Scientist: The starting design is a 66-residue minibinder against bacterial 2-amino-4-hydroxy-6-hydroxymethyldihydropteridine diphosphokinase.

Target: MSIVYLALGTNQGDRLQNLRRAVQLLESAVHVTRRSAVYETAPWGVTDQPDFLNMAVEGHTKLKPFELLDALKQIERAMGRQETIRYGPRVIDLDILLYDDLILQTERLEIPHARMAERAFVLIPLQDIAPNLVHPRLQRAVSELAAALPKDGGVRKFSERITLTDGTTNS

Starting design: RRYRELHPDIEIRFNPNNYRKSAAELRAAYRDLLREILPELSDAEIAELVEEYYEAQLARRRAAAR

Modelled complex:
């Protein structure tokens, strides 16, 4: 079993329900042990895109790194194919932030996530569940990385952590 | 070292301050990743690469311990 940290993001449709659905679908690949609160990120400057909702999860997986990547892509694909939308934008983004203490750089997979240390909408939710987690490349805790970011990142709490409605609720 | 130098865009390593994985677990992790990344290599070539990555990890652990 490997310990993983994932980022979830959505700016389409019923954003909170999208996150709830994604967490439910994740259970086939990742046993989720912690879920952050949900945060909203205001777009930088003038944009037509809706605000993102973001959250982070901690979980355990038997999947190897590339198998996990493929499982996440399958969930994104399943959620991005709304029955009524043929060429619609992706409903959910799922990213691998960390996989144990692995440092991996390849053409199709980079762990730790390439931009996580620069993104308040990743670090703030991640700090909720793992403030003392050490970034294996930067050798700094998540809380230290978050403190180094500008405070005007536009990230604000949207709601408390998601509660699952099925019988497989993780605490 | 030889195979690692032929693929400069590939990096595989672990936090040098973390000793949770056994030698066997590290080798297995390198083998699984390398088979995915370089599927054209034979089992013997993969095994040689695994040892190169493993030895590099030990060296990084020793350097970090100073």
């Amino acid at each position: 079993m490997s310990i993983v940290y994932l980022a979830l993001g959505t700016n389409q449709g019923d954003r909170l329900q999208n996150l709830r659905r994604a967490v439910q679908l994740l259970e086939s690949a990742v046993h989720v042990t912690r879920r952050s609160a949900v945060y909203e990120t205001a777009p930088w400057g003038v944009t037509d895109q809706p605000d993102f909702l973001n959250m982070a999860v901690e979980g355990h997986t038997k999947l190897k790194p590339f198998e996990l990547l493929d499982a996440l892509k399958q969930i994104e694909r399943a959620m991005g194919r709304q029955e009524t939308i043929r060429y619609g934008p992706r409903v959910i983004d799922l990213d691998i932030l960390l996989y144990d203490d692995l440092i991996l750089q390849t053409e199709r997979l980079e762990i730790p996530h390439a931009r996580m240390a620069e993104r308040a909408f990743v670090l703030i939710p991640l700090q909720d569940i793992a403030p003392n987690l050490v970034h294996p490349r930067l050798q700094r805790a998540v809380s230290e990385l978050a403190a180094a970011l500008p405070k005007d990142g536009g990230v604000r709490k949207f709601s408390e952590r998601i509660t699952l409605t099925d019988g497989t609720t993780n605490s | 070292r030889r195979y690692r130098e032929l693929h400069p865009d590939i990096e595989i390593r672990f936090n040098p301050n973390n000793y949770r994985k056994s030698a066997a677990e590290l080798r297995a992790a390198y083998r699984d990743l390398l088979r995915e990344i370089l599927p054209e290599l034979s089992d013997a070539e993969i095994a040689e690469l695994v040892e190169e990555y493993y030895e590099a990890q030990l060296a990084r652990r020793r350097a970090a311990a100073r």

How does it sit?

Colleague: Its strand pairs with the target's, Glu11 and Arg13 making backbone hydrogen bonds to target Gln105 and Ile103. Binder Ile12 rests against target Leu104, and Phe14 against target Asp101 and Leu102. The following loop reaches target Asp100, Asp101, Pro136 and Gln139, while a binder helix covers the patch around target Phe66. Every structure and effect on binding here comes from computation rather than measurement.

Scientist: What does the first round's binder substitution, asparagine 15 to histidine, do?

Colleague: It is predicted to impair binding. Histidine keeps the hydrogen bonds to target Asp101 and Gln139 but leaves target Pro136, and binder Asn17 loses its bond to Gln139. The ring may fit this loop awkwardly.

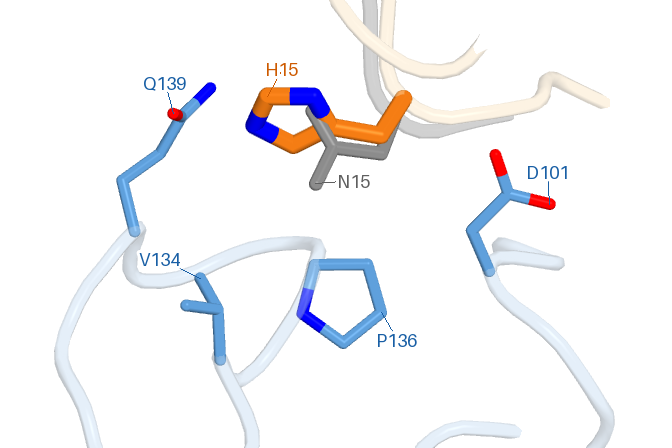
Asparagine 15 to histidine, with the old side chain gray, the new one orange, and target Asp101, Val134, Pro136 and Gln139 blue. These views use one predicted model apiece and draw its polar contacts as dashes; the text goes by what most predictions agree on, which may be fewer bonds.

Scientist: And lysine 21 to asparagine?

Colleague: Predicted binding is impaired. Lysine forms a salt bridge from the loop to target Asp100, whereas the shorter, neutral asparagine finds no lasting partner.

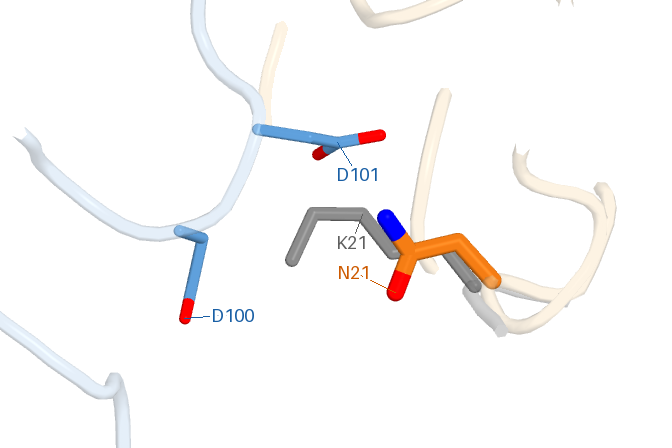
Lysine 21 to asparagine, with target Asp100 and Asp101.

Scientist: What about aspartate 9 to glycine together with phenylalanine 14 to leucine?

Colleague: The pair is predicted to impair binding greatly. Loop position 9 only grazes the target either way. Leucine loses most of phenylalanine's contact, and binder Asn15 loses its hydrogen bonds to target Asp101 and Gln139. This round alone cannot separate the substitutions.

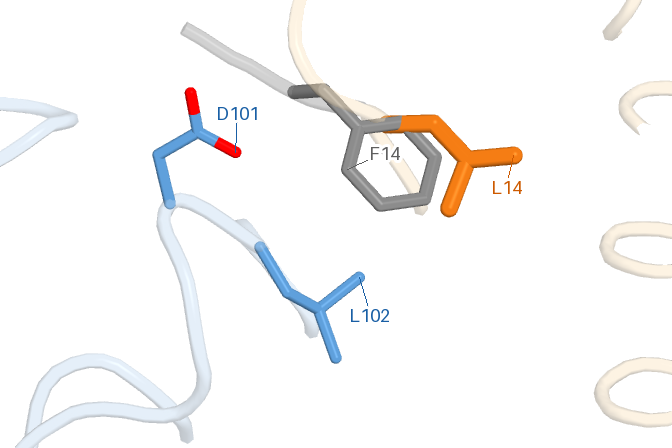
Phenylalanine 14 to leucine, with target Asp101 and Leu102.

Scientist: How does phenylalanine 14 to valine fare?

Colleague: It is predicted to impair binding. Valine suits strands, but it only brushes target Leu102, and binder Asn15 again loses those bonds. Perhaps the larger ring holds the adjoining loop in place.

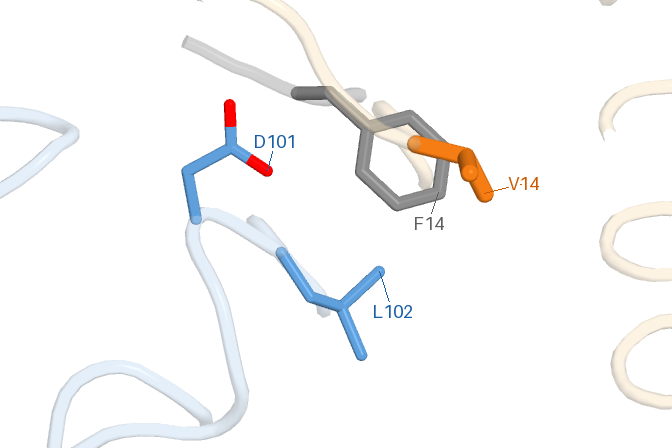
Phenylalanine 14 to valine, with target Asp101 and Leu102.

Scientist: And phenylalanine 14 to leucine by itself?

Colleague: A large impairment of binding is predicted, so leucine does harm without the glycine. Contact with target Asp101 and Leu102 fades, and binder Asn15 and Asn18 both lose hydrogen bonding. Being hydrophobic is apparently not enough here.

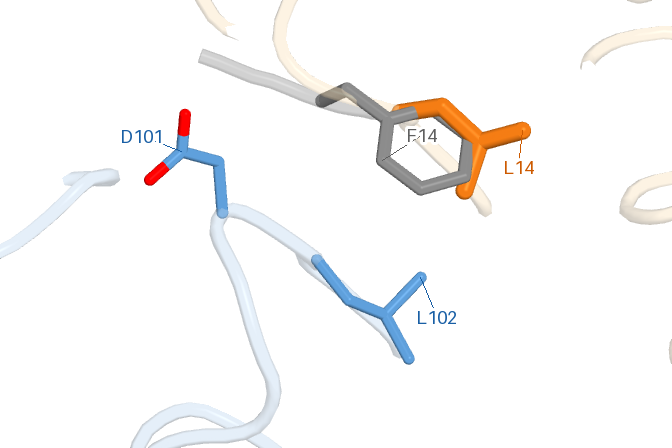
Phenylalanine 14 to leucine alone, with target Asp101 and Leu102.

Scientist: Next door, what does arginine 13 to tryptophan do?

Colleague: Predicted binding is about the same, so the starting design remains the baseline. Tryptophan preserves the backbone bond and side-chain contact with target Ile103. It also removes a positive charge near target Arg137, without evident net benefit.

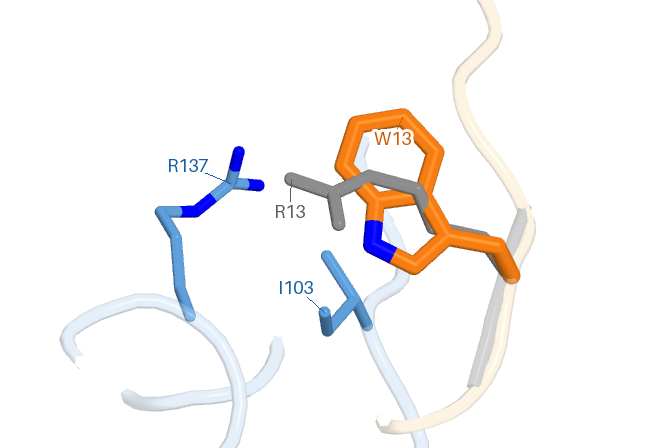
Arginine 13 to tryptophan, with target Ile103 and Arg137.

Scientist: What about phenylalanine 14 to methionine?

Colleague: That is predicted to impair binding. Methionine only skims target Asp101 and Leu102, while binder Asn15 and Asn17 lose their bonds to target Gln139. A flexible chain seems a poor replacement for a flat, rigid ring.

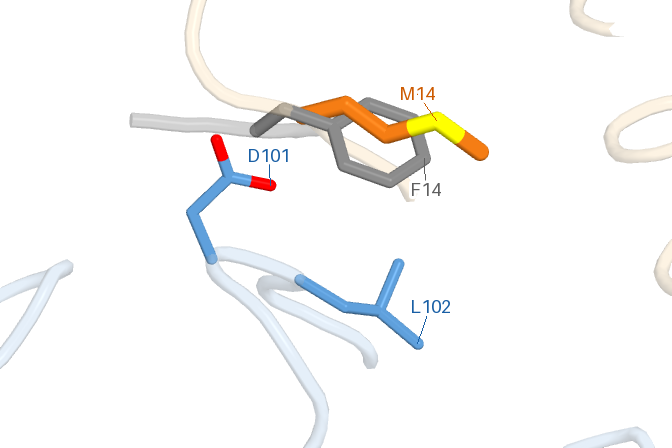
Phenylalanine 14 to methionine, with target Asp101 and Leu102.

Scientist: And aspartate 9 to histidine?

Colleague: Little change in binding is predicted. Aspartate lightly contacts target Gln105 and Thr106, and histidine just grazes Gln105, consistent with a peripheral position.

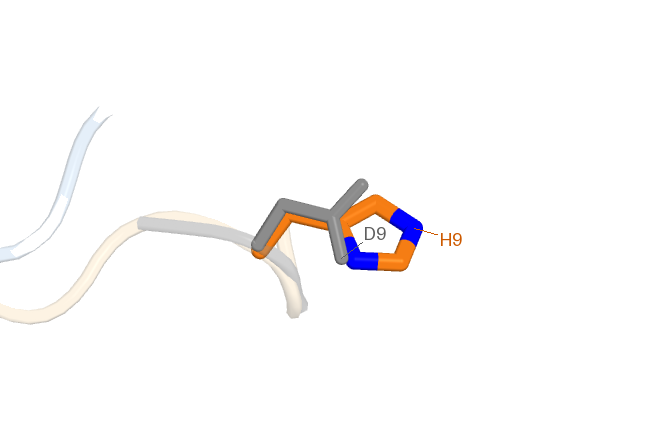
Aspartate 9 to histidine, with no target residue near enough to draw.

Scientist: What happens with asparagine 15 to methionine?

Colleague: Predicted binding holds level. Methionine retains the backbone bonds to target Asp101 and the contact with target Pro136, although the loop's hydrogen bonds to target Gln139 disappear. Those may be dispensable, or offset by nonpolar contact.

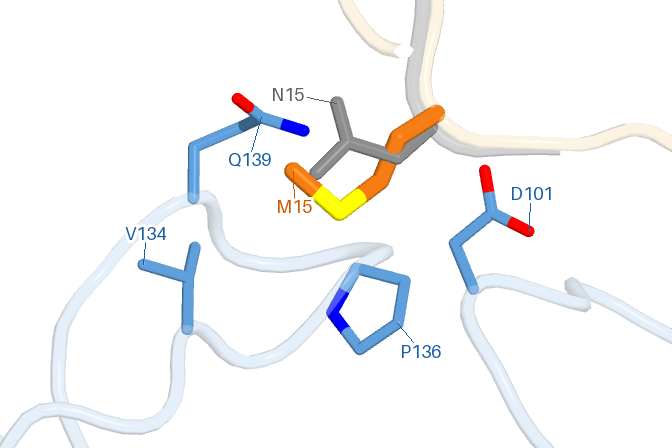
Asparagine 15 to methionine, with target Asp101, Val134, Pro136 and Gln139.

Scientist: How about phenylalanine 14 to asparagine with asparagine 18 to tyrosine?

Colleague: Together they are predicted to impair binding severely. Both original residues lie against target Asp101, with binder Asn18 hydrogen-bonding to it. The variant cannot be placed reliably, so its contacts offer no explanation, and neither substitution can be singled out.

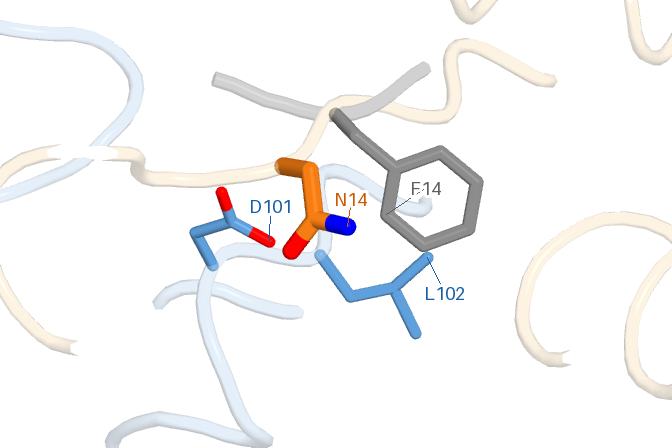
Phenylalanine 14 to asparagine, with target Asp101 and Leu102.

Scientist: What does lysine 21 to arginine do?

Colleague: It is predicted to improve binding, and it joins the baseline. Lysine pairs only with target Asp100, but arginine forms salt bridges with both Asp100 and Asp101. Its broad, charged tip probably spans these neighboring acids better.

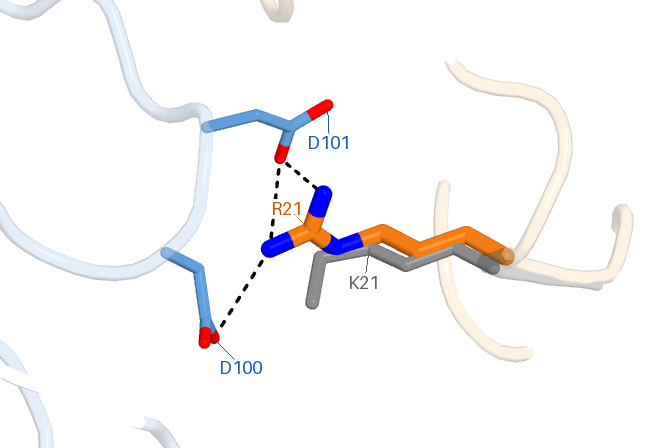
Lysine 21 to arginine, with target Asp100 and Asp101.

Scientist: On that baseline, what about arginine 13 to serine plus asparagine 15 to aspartate?

Colleague: This round is predicted to improve binding, and both substitutions carry forward. Serine gives up side-chain contact with target Ile103 but keeps the backbone bond, and the like charge beside target Arg137 is gone. Aspartate retains asparagine's contacts with target Asp101, Pro136 and Gln139. Reduced repulsion might contribute, but tryptophan also removes that charge without a gain, so the credit stays with the pair.

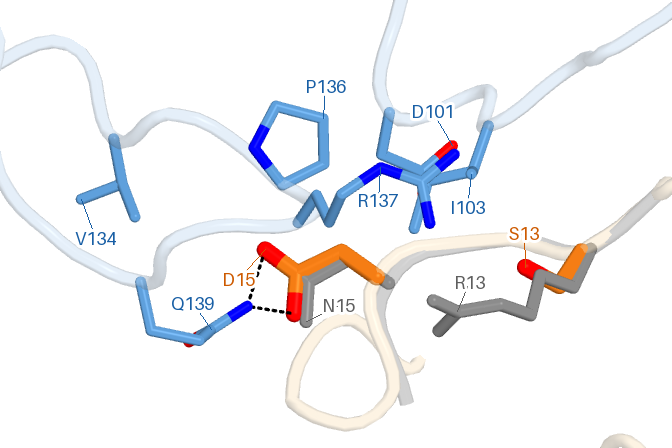
Arginine 13 to serine and asparagine 15 to aspartate, with target Asp101, Ile103, Pro136, Arg137 and Gln139.

Scientist: And phenylalanine 14 to leucine with asparagine 17 to lysine?

Colleague: Predicted binding is greatly impaired. Here leucine does maintain contact with target Asp101 and Leu102, while lysine touches target Gln139 without asparagine's hydrogen bond. The helix gains some contacts, but salt bridges vanish from binder Arg21 to target Asp100 and from binder Asp32 to target Lys64. Leucine is suspect from earlier rounds, though lysine may contribute.

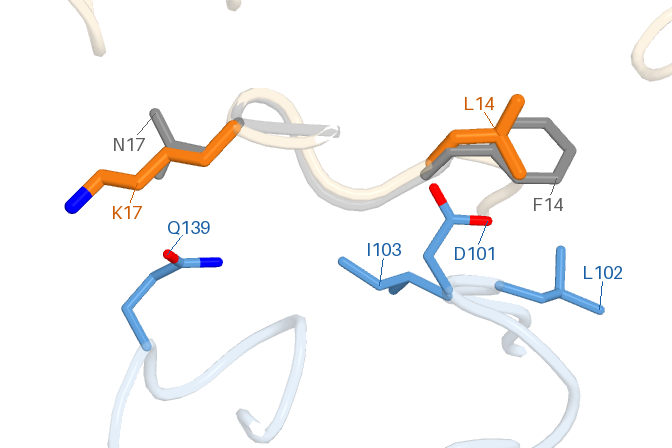
Phenylalanine 14 to leucine and asparagine 17 to lysine, with target Asp101, Leu102, Ile103 and Gln139.

Scientist: How does isoleucine 12 to arginine fare?

Colleague: It is predicted to impair binding sharply. Isoleucine sits against target Leu104, whereas the arginine variant has no dependable placement. A charge is plausibly unwelcome on that nonpolar surface.

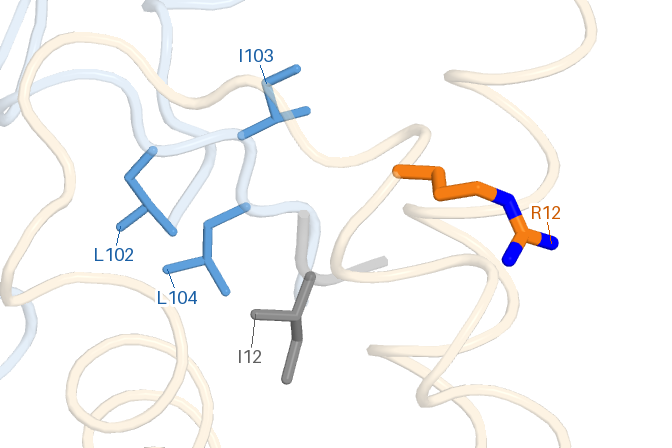
Isoleucine 12 to arginine, overlaid on the baseline's pose, with target Leu102, Ile103 and Leu104.

Scientist: What about isoleucine 10 to phenylalanine with asparagine 17 to histidine?

Colleague: Binding is predicted to stay much the same, so neither is kept. Isoleucine hardly reaches the target, while phenylalanine meets target Thr106. Histidine keeps the bond to target Gln139 and also leans against it. Extra contact need not bring a gain.

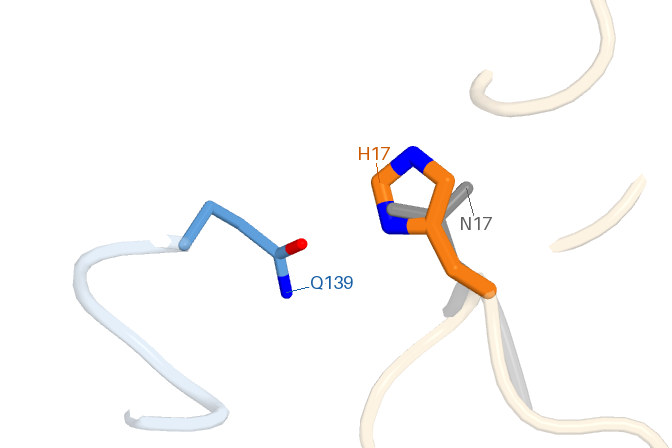
Asparagine 17 to histidine, with target Gln139.

Scientist: And aspartate 15 to proline?

Colleague: The prediction is impaired binding. Proline still touches target Asp101 and Pro136, but the hydrogen bonds to target Asp101 and Gln139 disappear. Its restricted backbone, which lacks an amide hydrogen, probably disrupts the pairing.

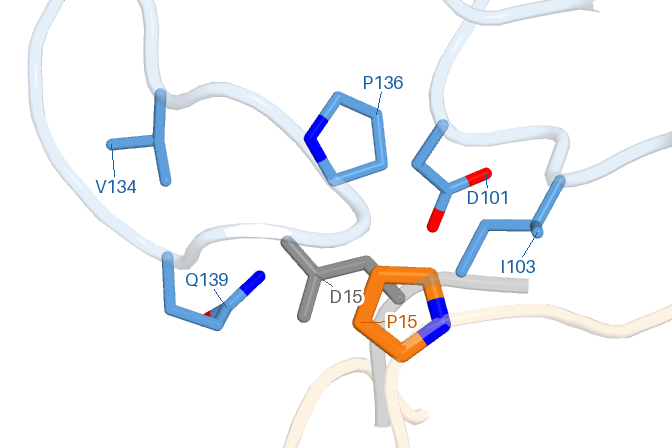
Aspartate 15 to proline, with target Asp101, Pro136 and Gln139.

Scientist: In the helix, what does aspartate 32 to tyrosine do?

Colleague: It leaves predicted binding essentially unchanged. Tyrosine still touches target Lys64 but loses the salt bridge, adding contact with target Pro65 and Phe66 and a hydrogen bond to Phe66's backbone. The exchange appears even, and aspartate stays.

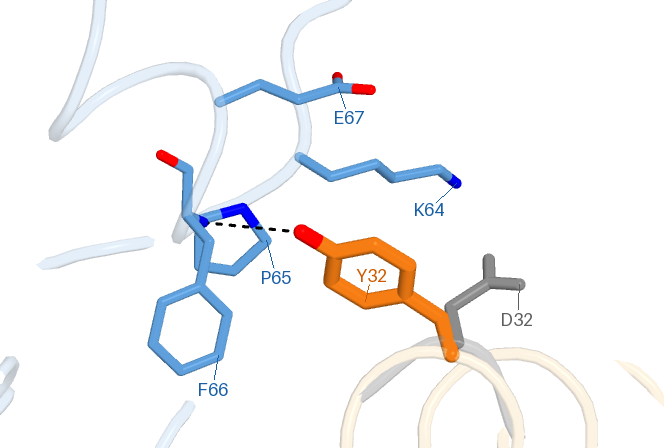
Aspartate 32 to tyrosine, with target Lys64, Pro65, Phe66 and Glu67.

Scientist: And glutamate 11 to leucine?

Colleague: No appreciable change in binding is predicted, so the baseline stands. Leucine keeps the backbone bond to target Gln105 and the contact with target Ile103. Added contact with Gln105 may offset the lost salt bridge to target Arg137.

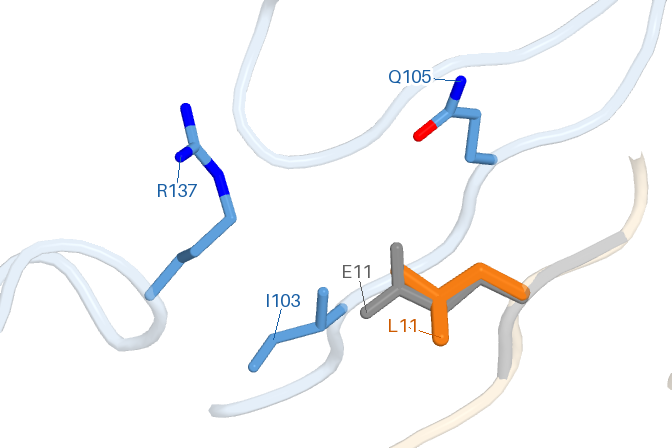
Glutamate 11 to leucine, with target Ile103, Gln105 and Arg137.

Scientist: Which design is best overall?

Colleague: The one combining lysine 21 to arginine, arginine 13 to serine and asparagine 15 to aspartate. Its predicted binding is greatly improved over the start, and its interface is confidently modelled.

Final design: RRYRELHPDIEISFDPNNYRRSAAELRAAYRDLLREILPELSDAEIAELVEEYYEAQLARRRAAAR

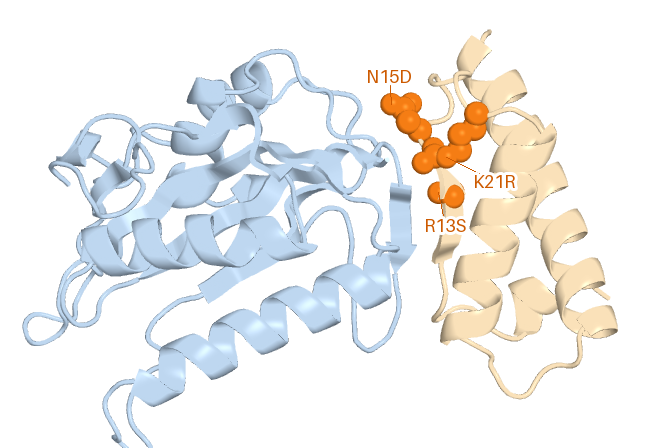
The final complex, with the target pale blue, the binder pale orange, and side chains that differ from the start as orange spheres.

Scientist: So what does this target want from a binder?

Colleague: The predictions favor backbone pairing with target Asp101, Ile103 and Gln105, through binder positions 15, 13 and 11. Between those, they favor nonpolar Ile12 against target Leu104 and aromatic Phe14 against target Asp101 and Leu102. Arginine at binder position 21 suits the target's acidic pair, and Ser13 with Asp15 is favored as a combination. Binder Leu33, Glu36 and Ile37 cover target Phe66, though no round varies them.

Binder positions 9, 11 and 32 tolerate the single substitutions tried. The predictions argue against replacing Phe14, even with leucine, valine or methionine, and against arginine at 12, histidine or proline at 15, and asparagine at 21.